# Substitutions in a minibinder against a Nocardia acyl carrier protein

Target, acyl carrier protein from Nocardia: MTHNRIHTSSEVTDTVLRMFGTELDTEVRPHDAISDLSAIDSVKLMRLVTDLEDHYRISLDDDAVFTVTTVGDLIDLVSTTLDSQP

Starting minibinder: PSPEERREERIIELFFIYFRLFVGPEYIDMAAEIFLHIIEEFGLSVEQVIEKIEEVKRRYGKESVSDEQLEALEAVVRERLAQ

Predicted complex (target, then binder):
Amino acid sequence: MTHNRIHTSSEVTDTVLRMFGTELDTEVRPHDAISDLSAIDSVKLMRLVTDLEDHYRISLDDDAVFTVTTVGDLIDLVSTTLDSQP
Amino acid sequence: PSPEERREERIIELFFIYFRLFVGPEYIDMAAEIFLHIIEEFGLSVEQVIEKIEEVKRRYGKESVSDEQLEALEAVVRERLAQ
């Protein structure tokens, strides 16, 4: 029962932005559209998703992953998934 | 399952969702490219990846991806491997 202290909304934001920036080798902001980021291909997105799932020990909803529009939407998906975990 | 086996299964699952969502001739080349990356990353054969996709397909039901769509994808993948 350790998820409350470790994973604030601010901490999730920082982690997602860092992981996207590392994968894309550029600065990433929450309002950035995923489709517009450095021509990110679907392989990179799949790797980022699996890395986030491993980091937080969660499972993101399959359909939701490919329907998010912005990096901020993905941050919200991660935060919501963490909040619904026991 | 090992951590690598879990990642392999998850990426194939995500690929299935991608392929289900992005259907059509304008997407088949990109789908084949992702398929080839999966083969290379995990050391799988075409048959092994197809078998794993079929396992995921059974969980999502008959209306998700047709056998014809999978056959078209496999044909493009095999054509690229022959080059």
């Amino acid at each position: 029962m350790t998820h409350n202290r470790i994973h604030t909304s601010s901490e999730v934001t920082d982690t997602v932005l860092r992981m996207f920036g590392t994968e894309l080798d550029t600065e990433v902001r929450p309002h950035d559209a995923i489709s517009d980021l450095s021509a990110i291909d679907s392989v990179k997105l799949m790797r980022l998703v699996t890395d986030l799932e491993d980091h937080y020990r969660i499972s993101l909803d399959d359909d939701a992953v490919f329907t998010v529009t912005t990096v901020g939407d993905l941050i919200d998906l991660v935060s919501t998934t963490l909040d619904s975990q026991p | 399952p090992s951590p690598e086996e879990r990642r392999e299964e998850r990426i194939i699952e995500l690929f299935f969702i991608y392929f289900r969502l992005f259907v059509g001739p304008e997407y088949i080349d990109m789908a084949a490219e992702i398929f080839l990356h999966i083969i290379e990353e995990f050391g799988l054969s075409v048959e092994q990846v197809i078998e794993k996709i079929e396992e995921v397909k059974r969980r999502y039901g008959k209306e998700s991806v047709s056998d014809e769509q999978l056959e078209a994808l496999e044909a493009v993948v095999r054509e690229r491997l022959a080059q």

All structures and binding effects described here were predicted by computation, not measured.

## 1. R10Y + I17V

Binder Arg10 lay against target Thr50, formed salt bridges with Glu53 and Asp62, and hydrogen-bonded to the Leu60 backbone. Binder Ile17, also in helix 1, touched target Asp62 and Phe66. Predicted affinity was far lower, with no reliable binding pose. Tyrosine cannot form arginine's salt bridges, although either substitution could have contributed.

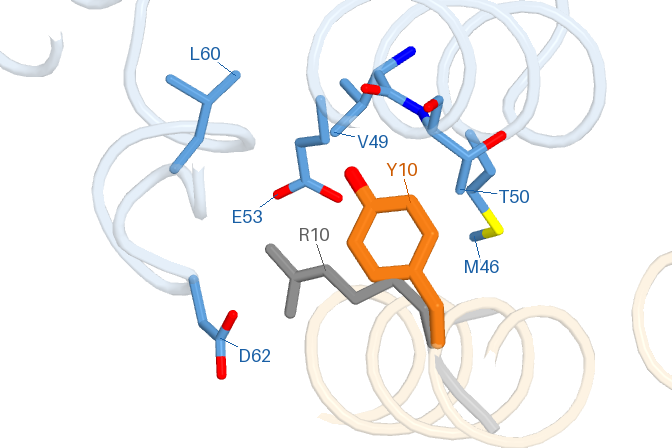
R10Y on the parent pose near target Thr50, Glu53, Leu60 and Asp62, with the old side chain gray, the new one orange and target residues blue. Only one of the repeated predictions is pictured each time, with dashes for its possible hydrogen bonds; the description keeps to bonds found in a majority of the models.

## 2. I34L

In binder helix 2, Ile34 rested on target Val43 and Met46. The mutant was predicted to bind worse. Leucine touched Ser42 instead, suggesting that its different branching fitted the hydrophobic patch less well.

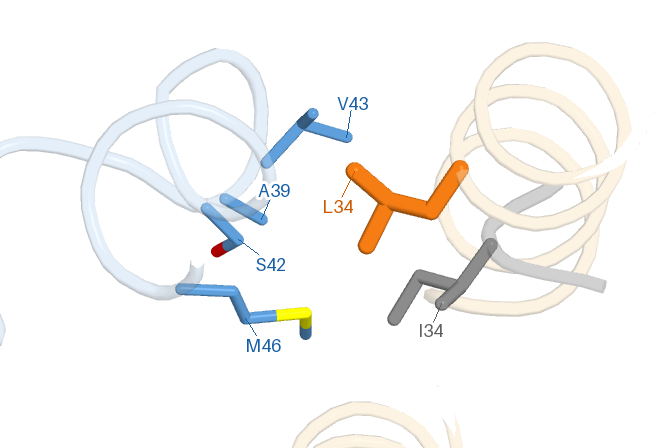
I34L beside target Ser42, Val43 and Met46.

## 3. I11E

Binder Ile11, in helix 1, packed against target Thr50. Glutamate was strongly disfavored by the calculation, and the complex could not be modelled confidently. Placing a charge at a nonpolar contact probably carried a desolvation cost.

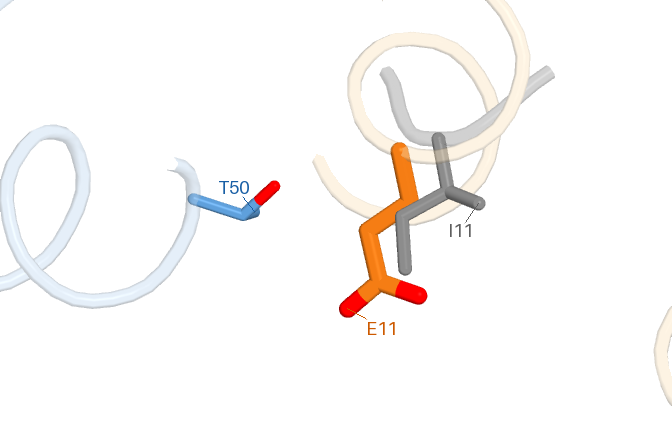
I11E beside target Thr50.

## 4. E13H + E41R

Binder Glu13 sat near the similarly charged target Asp62, while binder Glu41 grazed target Arg47. The pair was expected to hurt considerably and gave no dependable pose. Arg41 may have repelled target Arg47, outweighing any relief at position 13, but the effects were not separated.

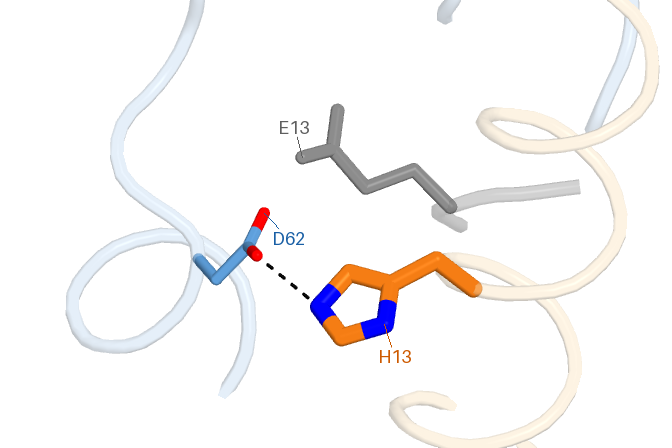
E13H beside target Asp62.

## 5. R20Y + L21Y

In binder helix 1, Arg20 formed a salt bridge with target Asp63, and Leu21 touched target Phe66. This mutant was inferior by the score. Tyr20 made no lasting contact, whereas Tyr21 reached target Asp63, Phe66 and Thr67. Binder Phe15 and Ile34 also gained contacts, but the extra packing perhaps failed to repay the lost salt bridge.

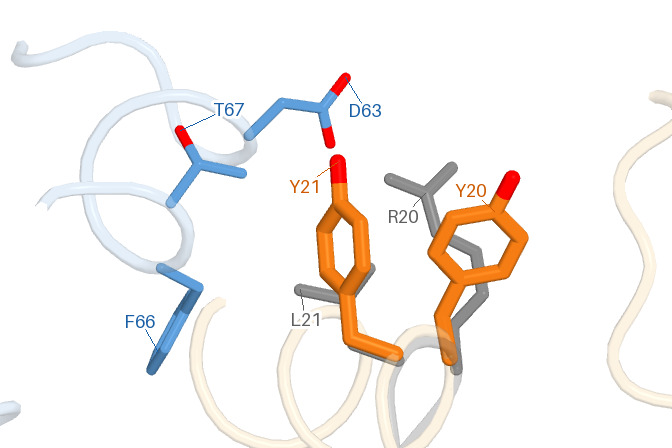
R20Y + L21Y near target Asp63, Phe66 and Thr67.

## 6. L14R

Binder Leu14 nestled among target Met46, Val49 and Phe66. With arginine there, predicted affinity fell sharply and no convincing pose emerged. This hydrophobic cluster was probably a poor place to bury a long, charged side chain.

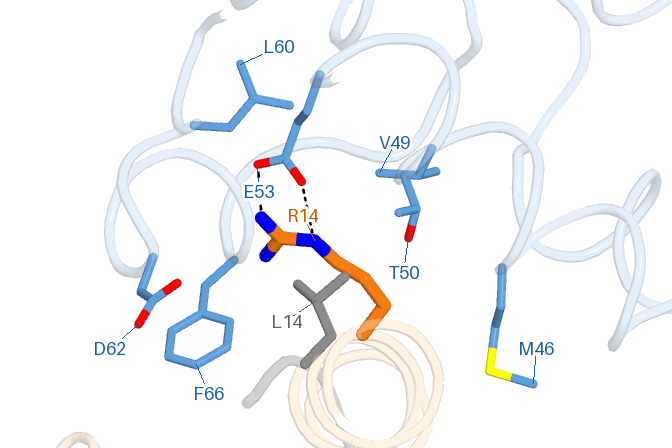
L14R among target Met46, Val49 and Phe66.

## 7. I11A + L21I + Y60H

Binder Ile11 and Leu21 contacted target Thr50 and Phe66, respectively, and Tyr60 in binder helix 3 hydrogen-bonded to target Asp62. The mutant was predicted to bind far worse, and its placement was uncertain. Shortening residue 11 plausibly removed useful packing, though the other substitutions may have mattered.

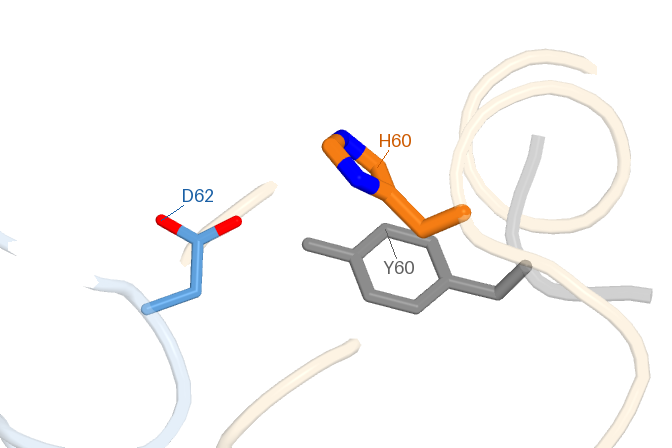
Y60H superimposed on the parent pose beside target Asp62.

## 8. L14R + F15W + R20E

Binder Leu14 occupied the target's hydrophobic cluster, Phe15 brushed target Met46, and Arg20 paired with target Asp63. The calculation heavily disfavored the combination, which lacked a trustworthy pose. L14R had done this alone, so little could be learned about its companions.

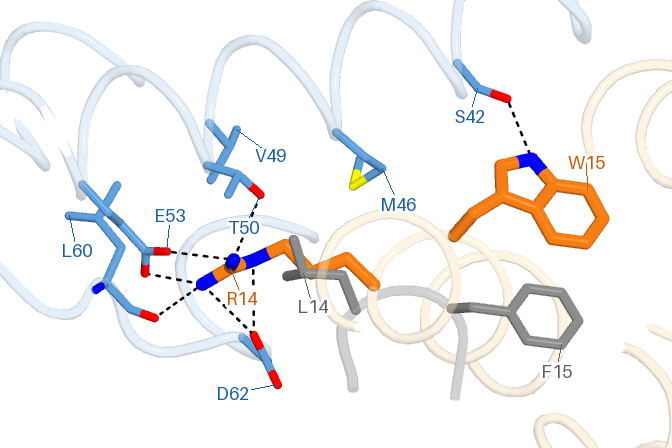
L14R + F15W near target Ser42, Met46 and Val49.

## 9. F16Y + V23L

Neither Phe16 in binder helix 1 nor Val23 in the following loop touched the target consistently. The substitutions were expected to help, and this mutant became the parent sequence. Both new residues stayed off the target, but binder Phe15, Met30 and Ile34 gained packing on target Met46, Ser38 and Ala39, respectively. The effect was presumably indirect, perhaps a shift in how the binder helices sat together.

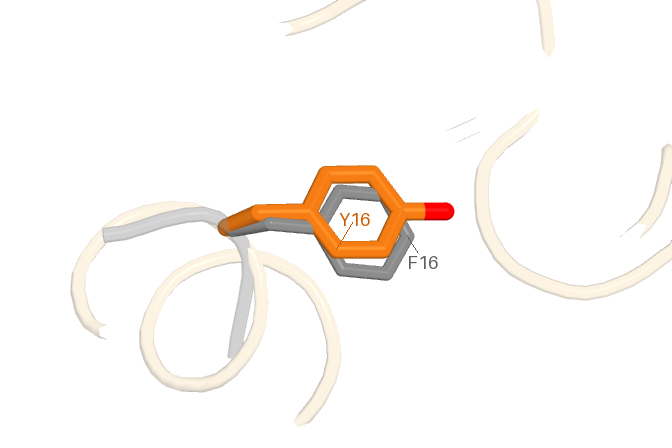
F16Y, with no target residue near enough to draw.

## 10. R10M

Binder Arg10 still linked target Thr50, Glu53, Leu60 and Asp62. Methionine gave much lower predicted affinity and no reliable pose. Since it is also long and flexible, this single substitution suggested that arginine's charge and hydrogen bonds were what mattered.

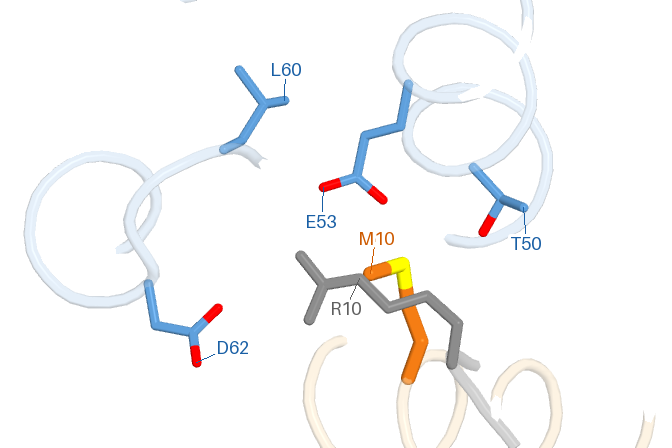
R10M near target Thr50, Glu53, Leu60 and Asp62.

## 11. I17S

Binder Ile17 lay against target Asp62 and Phe66. The serine mutant was predicted to bind better and became the parent sequence. Ser17 kept both contacts, while binder Arg7 gained packing on target Thr50 and binder Leu14 on target Asp62. Binder Tyr18, Leu21 and Ile34 lost packing on target Met46, Phe66 and Val43, respectively. A small polar residue probably suited the neighboring carboxylate better than a bulky hydrophobic one.

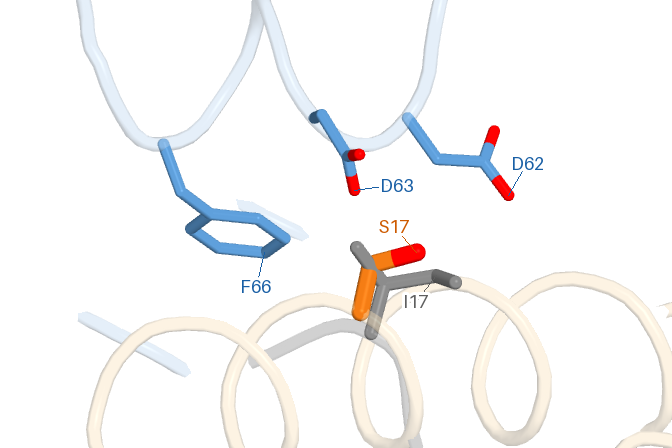
I17S beside target Asp62, Asp63 and Phe66.

## 12. E54M

Glu54, in binder helix 3, had no persistent target contact. Predicted affinity was essentially unchanged, and the parent sequence was retained. Methionine also stayed clear of the target, which likely explained the indifference.

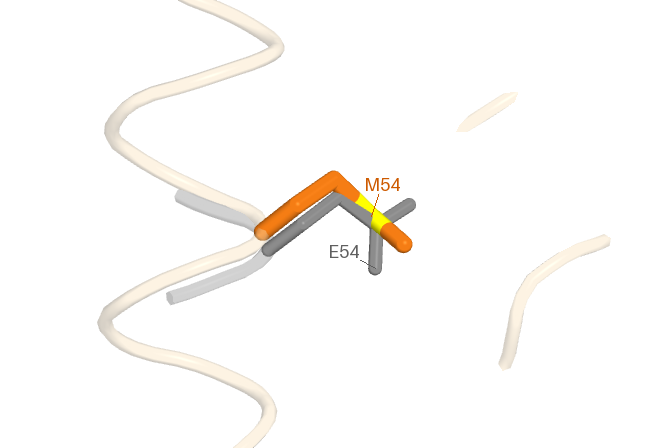
E54M, with no target residue within drawing range.

## 13. Y18W + F22Y + Y60L

Binder Tyr18 rested on target Phe66, which the binder's loop residue Phe22 only skimmed. Binder Tyr60 by now scarcely reached target Asp62. The calculation favored this mutant, making it the parent sequence.

Trp18 spanned target Met46 and Phe66, Tyr22 remained marginal, and Leu60 made no steady contact. Binder Ser17 gained a hydrogen bond to target Asp62. The larger indole ring may have covered the hydrophobic patch better, but no substitution was tested alone.

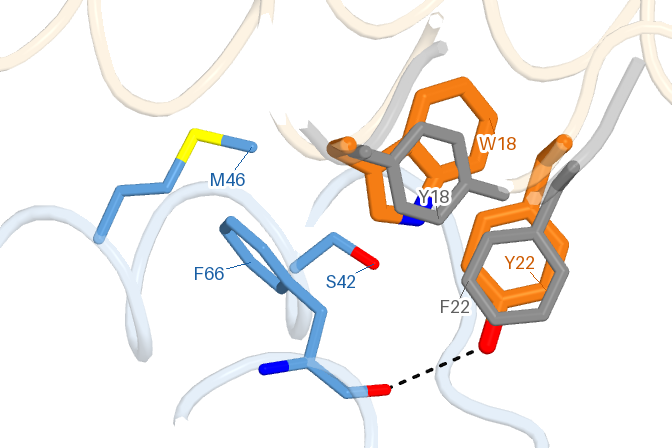
Y18W + F22Y near target Ser42, Met46 and Phe66.

## 14. E13D + Y22V + I34L

Binder Glu13 lay near target Asp62, Tyr22 grazed target Phe66, and Ile34 covered target Ala39, Ser42 and Val43. The mutant was markedly inferior by the score. Asp13 hardly reached Asp62, Val22 lost contact, and Leu34 kept only Ser42. Binder Arg7, Ile11 and Leu14 also lost packing, although Leu21 regained some. I34L had been disfavored alone and probably shared the blame.

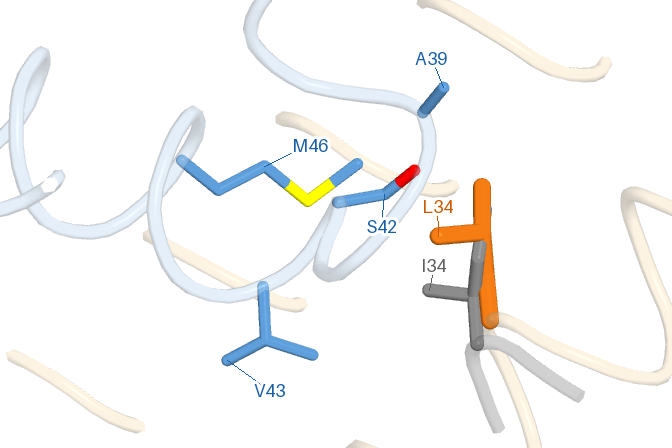
I34L near target Ala39, Ser42 and Val43.

## 15. R10L + E13H

Binder Arg10 bridged target Glu53 and Asp62, with binder Glu13 close to the latter. These substitutions were expected to hurt greatly, and no pose was well supported. Leucine, like methionine, could not supply the salt bridges, which probably masked any effect of His13.

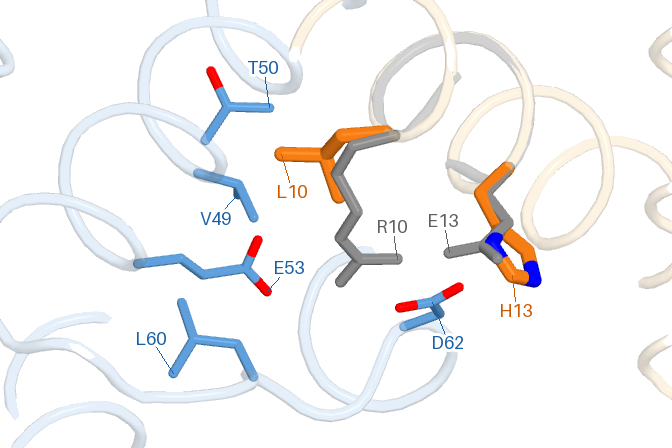
R10L + E13H overlaid on the parent pose near target Glu53, Leu60 and Asp62.

## 16. R10A + I34V

Binder Arg10 held its polar network, and binder Ile34 contacted target Ala39, Ser42 and Val43. With both shortened, the mutant was predicted to bind much worse and could not be placed confidently. Losing Arg10 was probably sufficient, leaving valine's effect unknown.

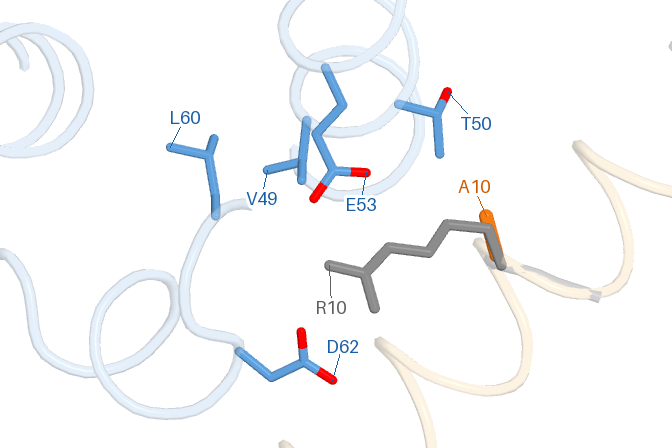
R10A placed on the parent pose near target Thr50, Glu53 and Asp62.

## 17. L21A

Binder Leu21 now made only glancing contact with target Asp63, Phe66 and Thr67. The calculation showed no clear preference, so the parent sequence stood. Alanine lost those contacts, suggesting that they had contributed little.

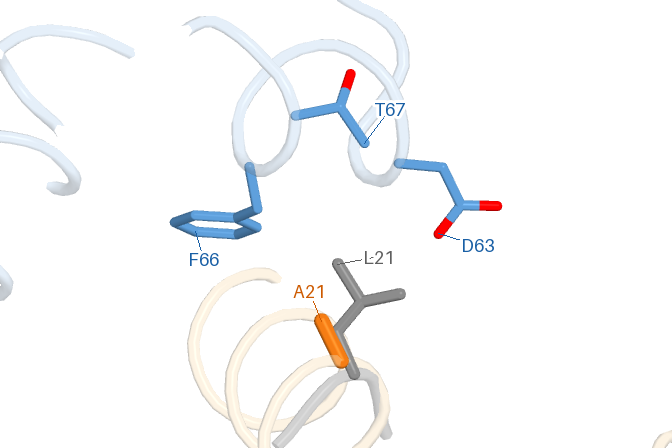
L21A near target Asp63, Phe66 and Thr67.

## 18. R20Q + M30L

Binder Arg20 paired with target Asp63, and Met30 in binder helix 2 lay on target Ser38 and Ala39. Predicted affinity was lower. Neutral Gln20 only brushed Asp63, Leu30 lost its contacts, and binder His37 stopped packing on target Ile40. Either the missing salt bridge or the reduced packing could have been responsible.

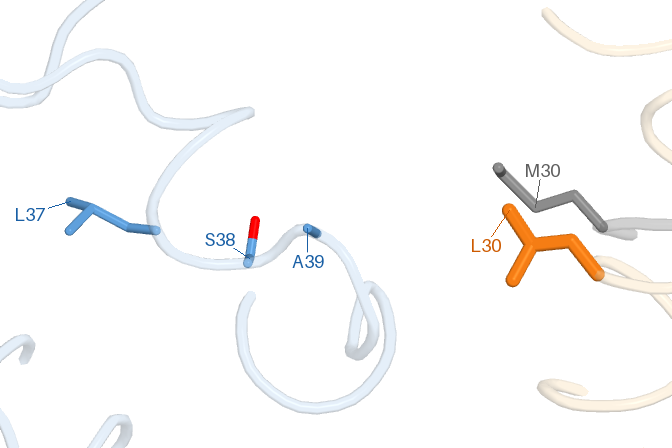
M30L near target Leu37, Ser38 and Ala39.

## 19. S17Y + M30W + E33V

Binder Ser17 hydrogen-bonded to target Asp62, Met30 touched target Ser38 and Ala39, and Glu33 touched target Ala39. The calculation strongly disfavored this mutant. Tyr17 packed against Asp62 and Phe66 without the hydrogen bond, Trp30 merely grazed Ala39 and Ser42, and Val33 lost contact. Binder Leu14, Ile34 and His37 also lost packing, while Leu21 gained some. The large rings may together have disturbed the fit.

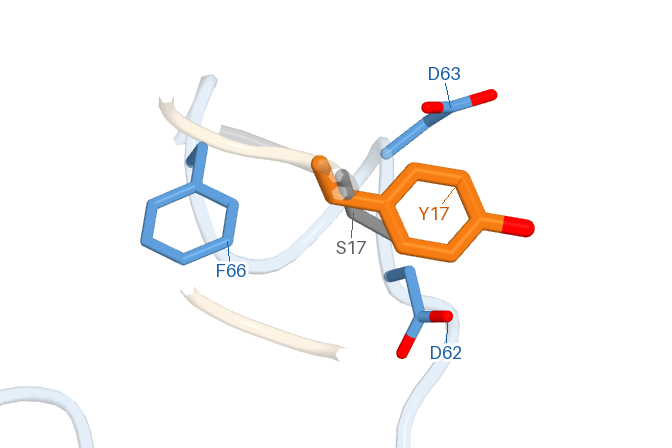
S17Y beside target Asp62, Asp63 and Phe66.

## What the predictions favored

The best design was mutant 13, which carried F16Y + I17S + Y18W + F22Y + V23L + Y60L. It had a confidently modelled interface and was predicted to bind far better than the starting design.

Final minibinder: PSPEERREERIIELFYSWFRLYLGPEYIDMAAEIFLHIIEEFGLSVEQVIEKIEEVKRRLGKESVSDEQLEALEAVVRERLAQ

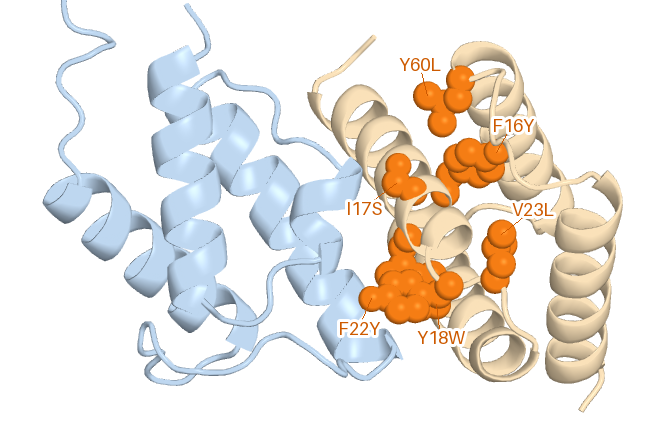
The final complex, with the target pale blue, the binder pale orange and side chains that differ from the start as orange spheres.

The predictions favored a hydrophobic center bordered by complementary charges. Target Met46, Val49 and Phe66 called for nonpolar packing, supplied by binder Leu14 and, with less direct evidence, Trp18. Binder Ile11 covered target Thr50, and isoleucine was preferred to leucine at binder position 34, near target Val43.

At the acidic border, the calculations favored binder Arg10 between target Glu53 and Asp62, and a small polar serine at position 17. Binder Arg7, Arg20 and Glu41 paired with target Asp51, Asp63 and Arg47, respectively, though none was tested alone. Binder positions 21 and 54 tolerated the single substitutions tried.

The predictions argued most clearly against removing binder Arg10 or placing glutamate at position 11 or arginine at position 14. More tentatively, they disfavored giving up the Arg20 salt bridge, replacing Met30 or returning bulk to position 17.